Shaping a minibinder against a Bacteroidota cupin

An isoleucine on one of the target's helices meets a whole stripe of side chains from the starting binder. Near it, other nonpolar residues from helix, strand and loop form the rest of the site. The target is a cupin type-2 domain-containing protein from Bacteroidota, possibly just one domain of it, and the binder is a 69-residue minibinder. Every structure and binding effect described here is computed, and none is measured.

Target sequence: MEQNFWLFGTELKILADEQDTEGRYDLIEGTLASRVETPVHLHSKYSEKIYVLEGEFTVFTPNSAVKASMGMSVFIPANTPHVVSAGENEINRALTIASPSGFAKLIREVGTPSMSGNRPVESIDTMDRFLKLSETIGDILLSPPGGRP

Starting binder: MTKEEYKKKKLKLLYYQWQLYMVKMDNKRDPDSPELKKLMKELKKRIKKLKKEIKKYKKENGLDDDFFQ

This is the structural model for those sequences.
């Protein structure tokens, strides 16, 4: 089964998913380039624990901005609007534990496998599938890029 | 357009804006990709169209940009 995906400029590696954990969590390694950030969004059906492996991230939530570097972690409860913003380093890497399982399914259904040997280019039609699946998983986009919770 | 269609267009605009942002960041790392350039061009075209349709609906219905998401 494919383990490496490209989704919206982010390289994502599925280290464990619902088959491994009996639905208890997903373990995902994500890599963001310098100064890349998510829009404001939330996950209605799972929490997220981010553990930084390399570089730096700032996680913005209502009333909070937590900066985390190598070895530090940030917990994001379900239903919490947030932004994950990468720091200045060329490579920023983190593990994400999504609990319960759901996020890995989104990645597999919408992401482009990186084992194709070429940098994949996402189809615009992928956006319709992403919207439909994210509604089922309970992932909700709240702002364009640059917003804050 | 209906109110339901308007709400869907607003969501689609957010996702296209997100996709365009990520594709631009990706294009900085791989500037010679014709596929990324084509995708950016099509996304910009679709975003422009959606913004125009949303603006028209808001004007026709007396909506304030700050209060309706």
């Amino acid at each position: 089964m494919e383990q490496n995906f490209w989704l919206f400029g982010t390289e994502l590696k599925i280290l464990a998913d619902e088959q491994d954990t009996e639905g208890r969590y997903d373990l995902i390694e994500g890599t963001l380039a310098s100064r890349v950030e998510t829009p404001v969004h939330l996950h209605s059906k799972y929490s997220e624990k981010i553990y930084v492996l390399e570089g730096e991230f700032t996680v913005f939530t209502p009333n909070s901005a937590v900066k985390a570097s190598m070895g530090m972690s940030v917990f994001i409860p379900a239903n919490t609007p947030h932004v994950v913003s990468a720091g200045e380093n060329e490579i920023n890497r983190a593990l994400t534990i999504a609990s319960p399982s759901g996020f890995a399914k989104l990645i597999r259904e919408v992401g482009t496998p990186s084992m194709s040997g070429n940098r994949p280019v996402e189809s615009i039609d992928t956006m319709d599938r992403f919207l439909k699946l994210s509604e089922t998983i309970g992932d909700i986009l709240l702002s364009p890029p640059g917003g804050r919770p | 357009m209906t109110k339901e269609e308007y709400k869907k267009k607003k969501l689609k605009l957010l996702y296209y804006q997100w996709q365009l942002y990520m594709v631009k960041m990706d294009n900085k790392r791989d500037p010679d990709s014709p596929e990324l350039k084509k995708l950016m061009k099509e996304l910009k075209k679709r975003i422009k169209k959606l913004k125009k349709e949303i603006k028209k609906y808001k004007k026709e219905n007396g909506l304030d940009d700050d209060f309706f998401q």

The binder's first helix lies across target residues including Phe8, Val36, Met127, Phe130 and Leu141. Its second helix meets target Val121 and that isoleucine, Ile124. Each step makes one or more mutations in the template, the best binder so far, and is judged against it.

What does L43E do in the binder's second helix? Predicted affinity is lower. Leu43 rests against target Ile124, whereas glutamate finds no steady partner. The binder also shifts, and its Tyr15 loses touch with target Phe130, Leu131 and Leu141. A charged group probably makes a poor cover for an isoleucine.

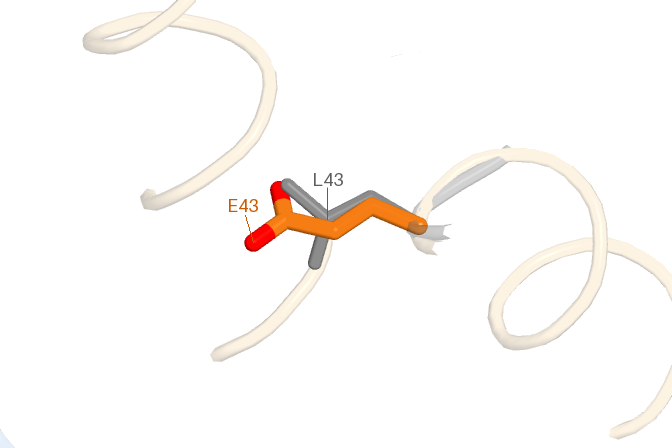
L43E, with the old binder laid onto the new pose and no target residue near enough to draw; close-ups show old side chains in gray, new ones in orange and target residues in blue. The close-ups each come from a single predicted structure, whose polar contacts are dashed; the text follows the consensus of the predictions, so the two can differ.

How does the neighboring mutation E42N fare? It comes out behind in the prediction. The binder's Glu42, although charged, lies against target Ile124, and the shorter asparagine does not. The pose moves, costing binder Lys12 its salt bridge to target Asp128 and drawing binder Tyr15 off target Phe130 and Leu131. Glutamate's extra carbon may supply useful reach.

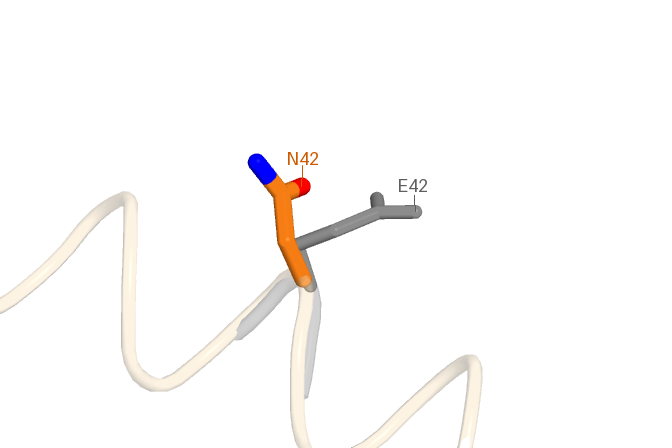
E42N, with the old binder laid onto the new pose and no target residue close enough to appear.

What follows from L36I, earlier in the same helix? The ranking is about the same, so the template stays. Leu36 touches target Val121, while isoleucine, which branches nearer the backbone, keeps no regular contact. This peripheral contact seems to contribute little.

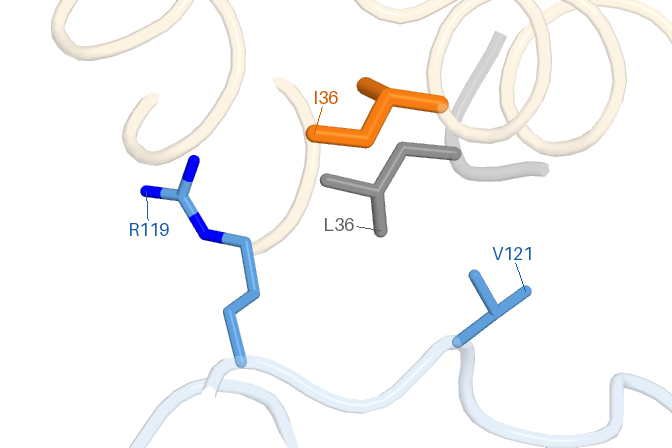
L36I beside target Arg119 and Val121.

What happens with Y15N/Y16D in the first helix? The pair is predicted to impair binding severely, and the binder can no longer be placed reliably. In the template, Tyr15 lies among target Met127, Phe130, Leu131 and Leu141, and Tyr16 touches Met127. Small polar groups presumably cannot replace broad rings on this nonpolar surface, though the two losses cannot be separated.

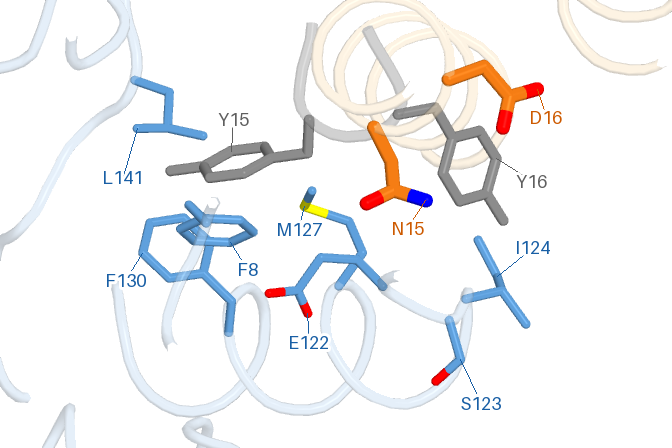
Y15N/Y16D with target residues including Phe8, Met127, Phe130 and Leu141.

Where does Y15E/E42Y, with a mutation in each helix, leave the design? It ranks far lower, and its pose is uncertain. A carboxylate replaces the binder ring that covers target Phe130 and its neighbors, while a ring replaces the glutamate beside target Ile124. Losing Tyr15 is the likelier cause, but Tyr42 is not tested alone.

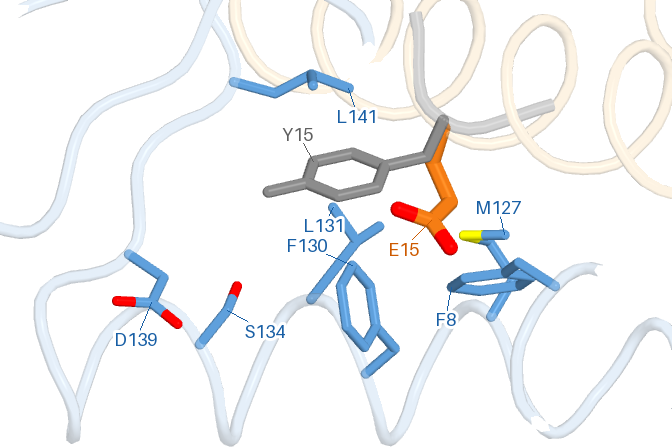
Y15E, with the variant laid onto the earlier design's pose near target Met127, Phe130, Leu131 and Leu141.

What is the effect of K12I in the first helix? Predicted affinity is essentially level, and the mutation is not kept. The binder gives up the salt bridge from Lys12 to target Asp128 and gains a nonpolar contact between Ile12 and target Leu131. The two may be of similar worth, since water competes for exposed charges.

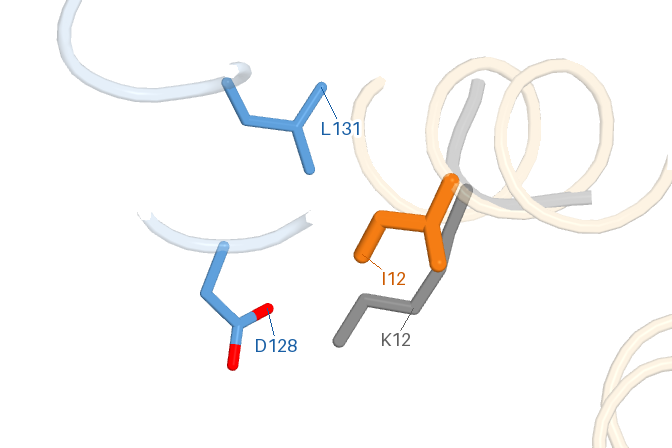
K12I with target Asp128 and Leu131.

How does the complex respond to W18M, farther along that helix? The mutation is predicted to destabilize it greatly, leaving no dependable pose. The binder's Trp18 spans target Phe8, Pro39, Phe130 and Leu141. Methionine is also nonpolar, so the result suggests that this spot needs the size and flat, rigid shape of the indole ring as well.

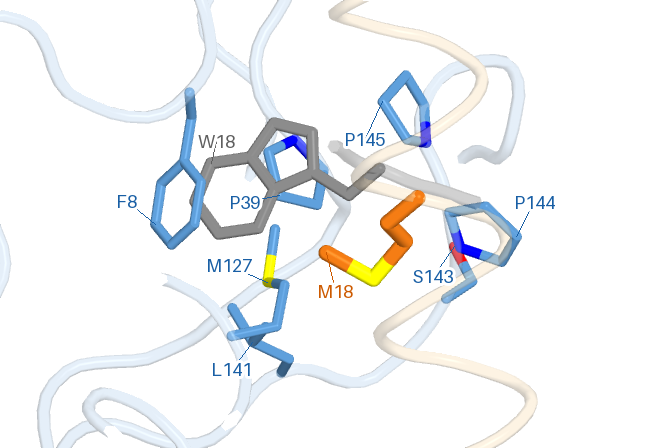
W18M among target residues including Phe8, Pro39, Met127 and Leu141.

What about M22Q, one turn on? It makes no clear difference to the ranking, and the template keeps methionine. Met22 sits against target Phe8 and Val36. Glutamine leaves Val36, but touches target Phe8 and Gly9 and hydrogen bonds to the Phe8 backbone, which plausibly makes up for the lost packing.

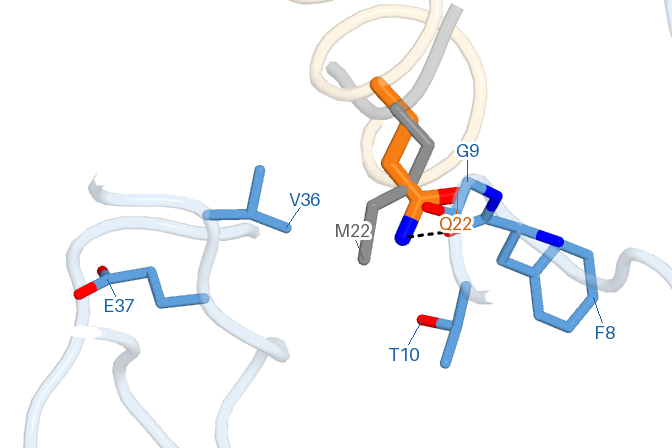
M22Q near target Phe8, Gly9 and Val36.

What does Q19R bring to the first helix? The prediction is close to a tie, so the template is unchanged. Gln19 touches target Met127, whereas the longer arginine reaches target Phe8 and hydrogen bonds to the backbone of Glu122 and Ser123. Meanwhile binder Lys12 loses its salt bridge and binder Tyr15 leaves target Leu131 and Leu141 for other partners, so gains and losses may cancel.

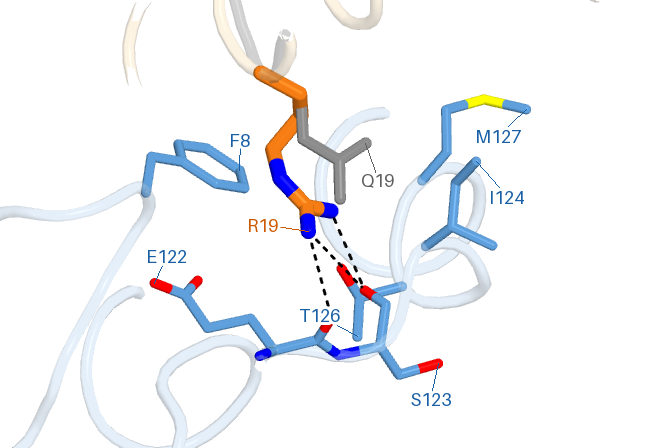
Q19R with target residues including Phe8, Glu122, Ser123 and Met127.

How does D26Q, late in the first helix, compare? Predicted affinity is higher, and this variant becomes the template. Asp26 forms a salt bridge with target Arg119, while glutamine only brushes target Trp6, Arg119 and Pro120. The contacts do not explain the gain. Glutamine generally suits a helix better than aspartate does, which may contribute.

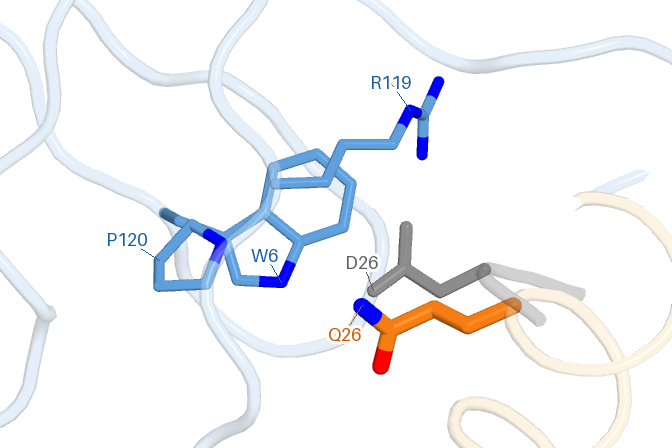
D26Q near target Trp6, Arg119 and Pro120.

What comes of E35D/L39F in the second helix? The design ranks lower. Shortening Glu35 to aspartate removes its contact with target Val121. Phenylalanine keeps the contact that Leu39 makes with target Ile124 and adds Glu122. The lost reach could be responsible, or the fit of the ring, and this step cannot tell them apart.

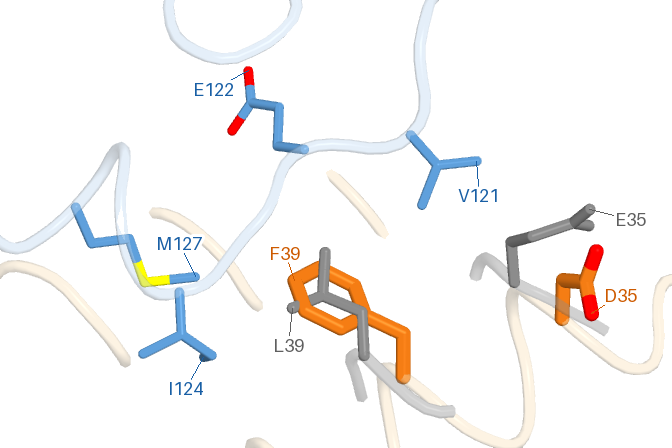
E35D/L39F with target Val121, Glu122, Ile124 and Met127.

What is the outcome of L43N in the same helix? It is predicted to impair binding. Like glutamate earlier, asparagine fails to keep the leucine's contact with target Ile124. Since a charged and a neutral replacement both fall behind, the missing nonpolar surface is a better explanation than charge alone.

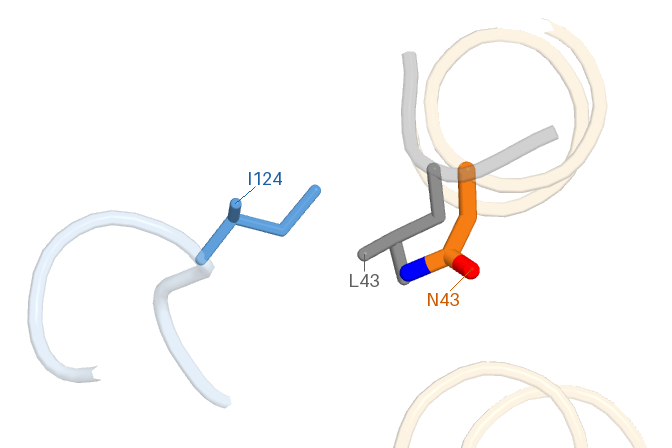
L43N beside target Ile124.

What do the first-helix mutations Y15D/R29S do together? Predicted affinity is far lower, with no trustworthy pose. Aspartate replaces the binder's ring against target Met127, Phe130, Leu131 and Leu141. Serine removes Arg29, which in this template pairs with target Glu90 but also sits near the like charge of target Arg119. Every variant lacking Tyr15 has fallen far behind, which implicates the tyrosine, although each carries a second mutation.

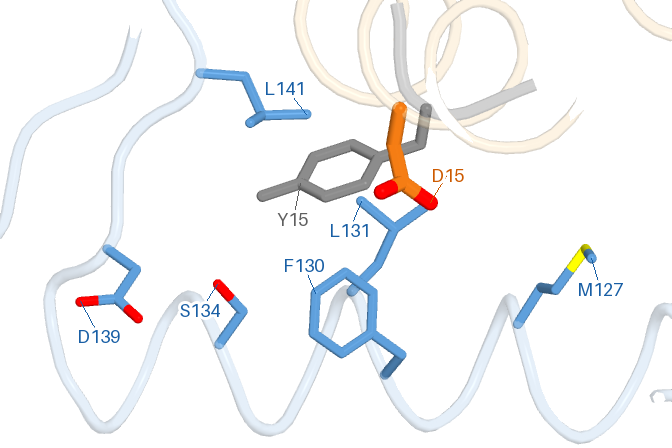
Y15D with target residues including Met127, Phe130, Leu131 and Leu141.

And R29D/L39W, which alters both helices? It ranks about level with the template and is not carried forward. Binder Asp29 has no steady contact, so the attraction to target Glu90 and the repulsion from Arg119 both disappear. Binder Trp39 leaves target Ile124, lying against Ser123 and Asp125 and hydrogen bonding to the Glu122 backbone. Unless the mutations offset each other, Arg29 is dispensable and position 39 can hold a large ring.

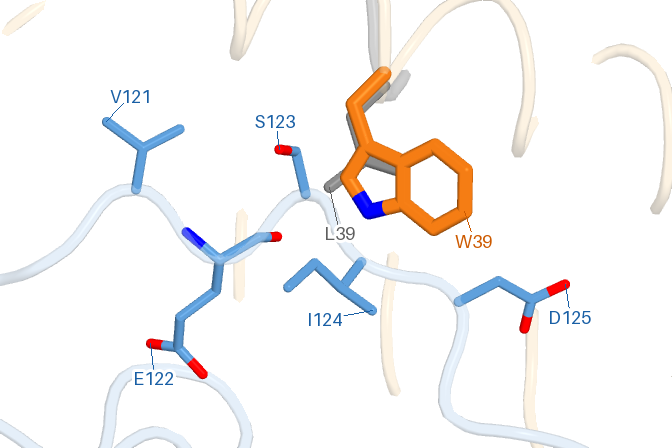
L39W along target Val121, Glu122, Ser123, Ile124 and Asp125.

How does the first helix take M22K? This variant comes out behind in the prediction. The template's Met22 touches target Phe8, Gly9 and Val36, and lysine retains only Phe8. Glutamine, tolerated here earlier, is neutral and adds a backbone hydrogen bond. Lysine appears to give up packing without such compensation, while bringing a charge to a nonpolar patch.

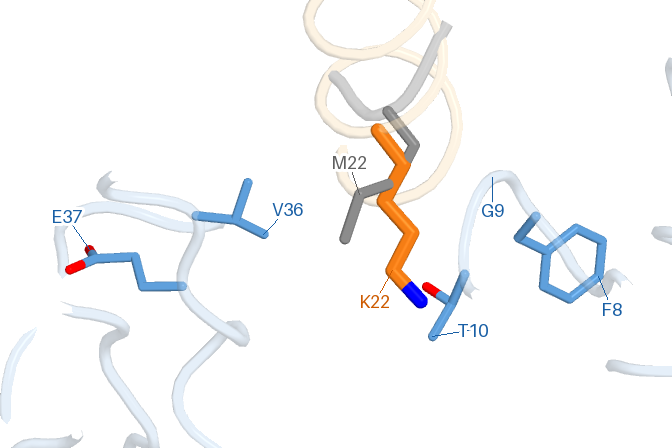
M22K near target Phe8, Gly9 and Val36.

What results from Y21F, next door? The mutation is predicted to destabilize the complex. Phenylalanine preserves the ring's contacts with target Glu37 and Pro145, but the hydrogen bond from binder Tyr21 to the Glu37 backbone is gone. The side chains differ only by a hydroxyl, so that bond is the likely reason.

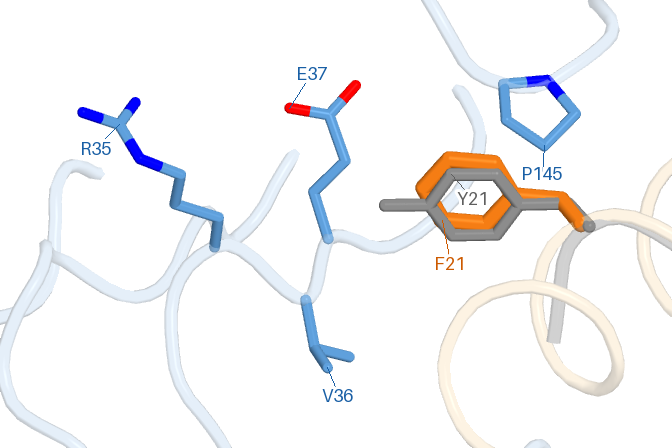
Y21F with target Arg35, Val36, Glu37 and Pro145.

What does M25H/S33N do, in the first helix and the loop after it? The pair is predicted to improve binding, and both mutations enter the template. His25 rests on target Val36 as methionine does, and Asn33, like serine, only grazes target Val121. Elsewhere binder Leu14 gains target Leu142, while binder Trp18 loses target Pro145. These small changes offer no clear explanation, and neither mutation can be credited alone.

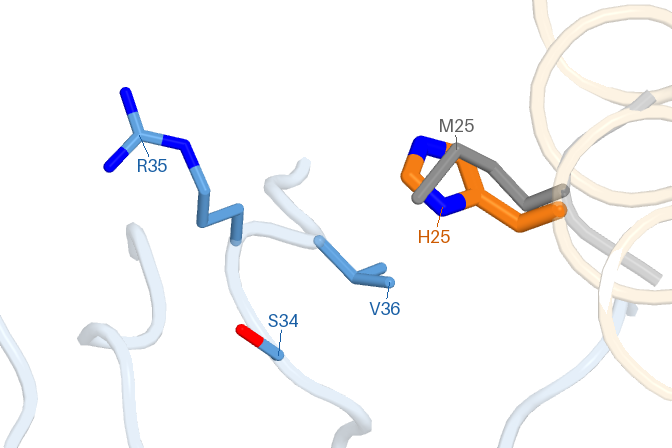
M25H beside target Ser34, Arg35 and Val36.

How does L11Q, earlier in the first helix, turn out? It comes out ahead in the prediction and becomes the template. Leu11 touches target Leu131 and Glu135. Glutamine instead lies against Leu141, in a target strand, and hydrogen bonds to its backbone, something a leucine side chain cannot do. That bond may explain the gain, though other contacts also move: binder Leu39 and Leu43 reach target Met127, while binder Tyr16 leaves it.

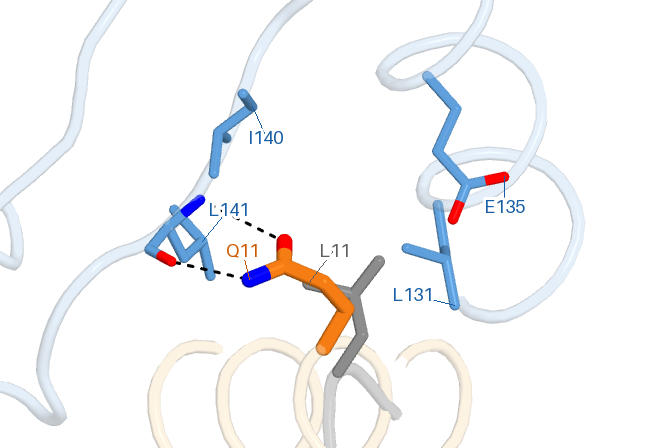
L11Q with target Leu131, Glu135, Ile140 and Leu141.

The best design overall carries L11Q/M25H/D26Q/S33N. It ranks far higher than the starting binder, and its interface is predicted with confidence.

Final binder: MTKEEYKKKKQKLLYYQWQLYMVKHQNKRDPDNPELKKLMKELKKRIKKLKKEIKKYKKENGLDDDFFQ

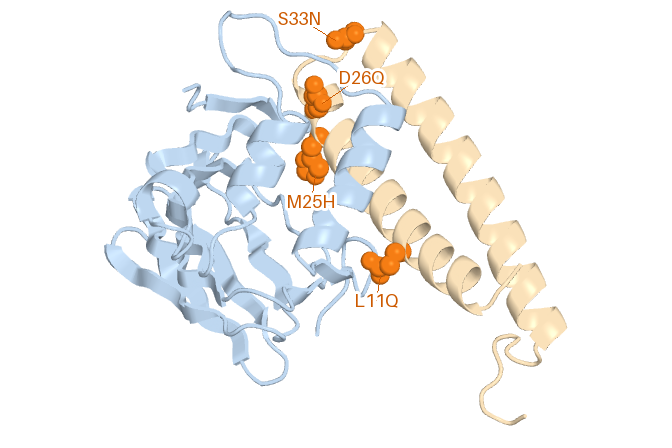
The whole final complex, with the target in pale blue, the binder in pale orange and the side chains that differ from the start as orange spheres.

Against this target, the predictions favor large aromatic side chains at the center of the binder's first helix. Trp18 covers target Pro39, Phe130 and Leu141, and even methionine cannot stand in for it. Tyr15 covers target Phe130, Leu131 and Leu141, and the paired mutations argue against small polar or acidic residues there.

Around that center, the predictions favor side chains that hydrogen bond to the target's backbone, as binder Tyr21 does at Glu37 and binder Gln11 at Leu141. Position 22 accepts methionine or glutamine, while lysine is best avoided. Glutamine is preferred to aspartate at 26, and His25 with Asn33 is favored as a pair, for reasons that remain unclear.

On the second helix, the predictions favor keeping target Ile124 covered, with nonpolar leucine at binder position 43 and the longer glutamate over asparagine at 42. Binder positions 12, 19 and 36 tolerate the replacements tried. The salt bridges to target Asp128 and Arg119 can each be given up without a predicted loss of affinity, so nonpolar fit and backbone hydrogen bonds appear to be the features to protect.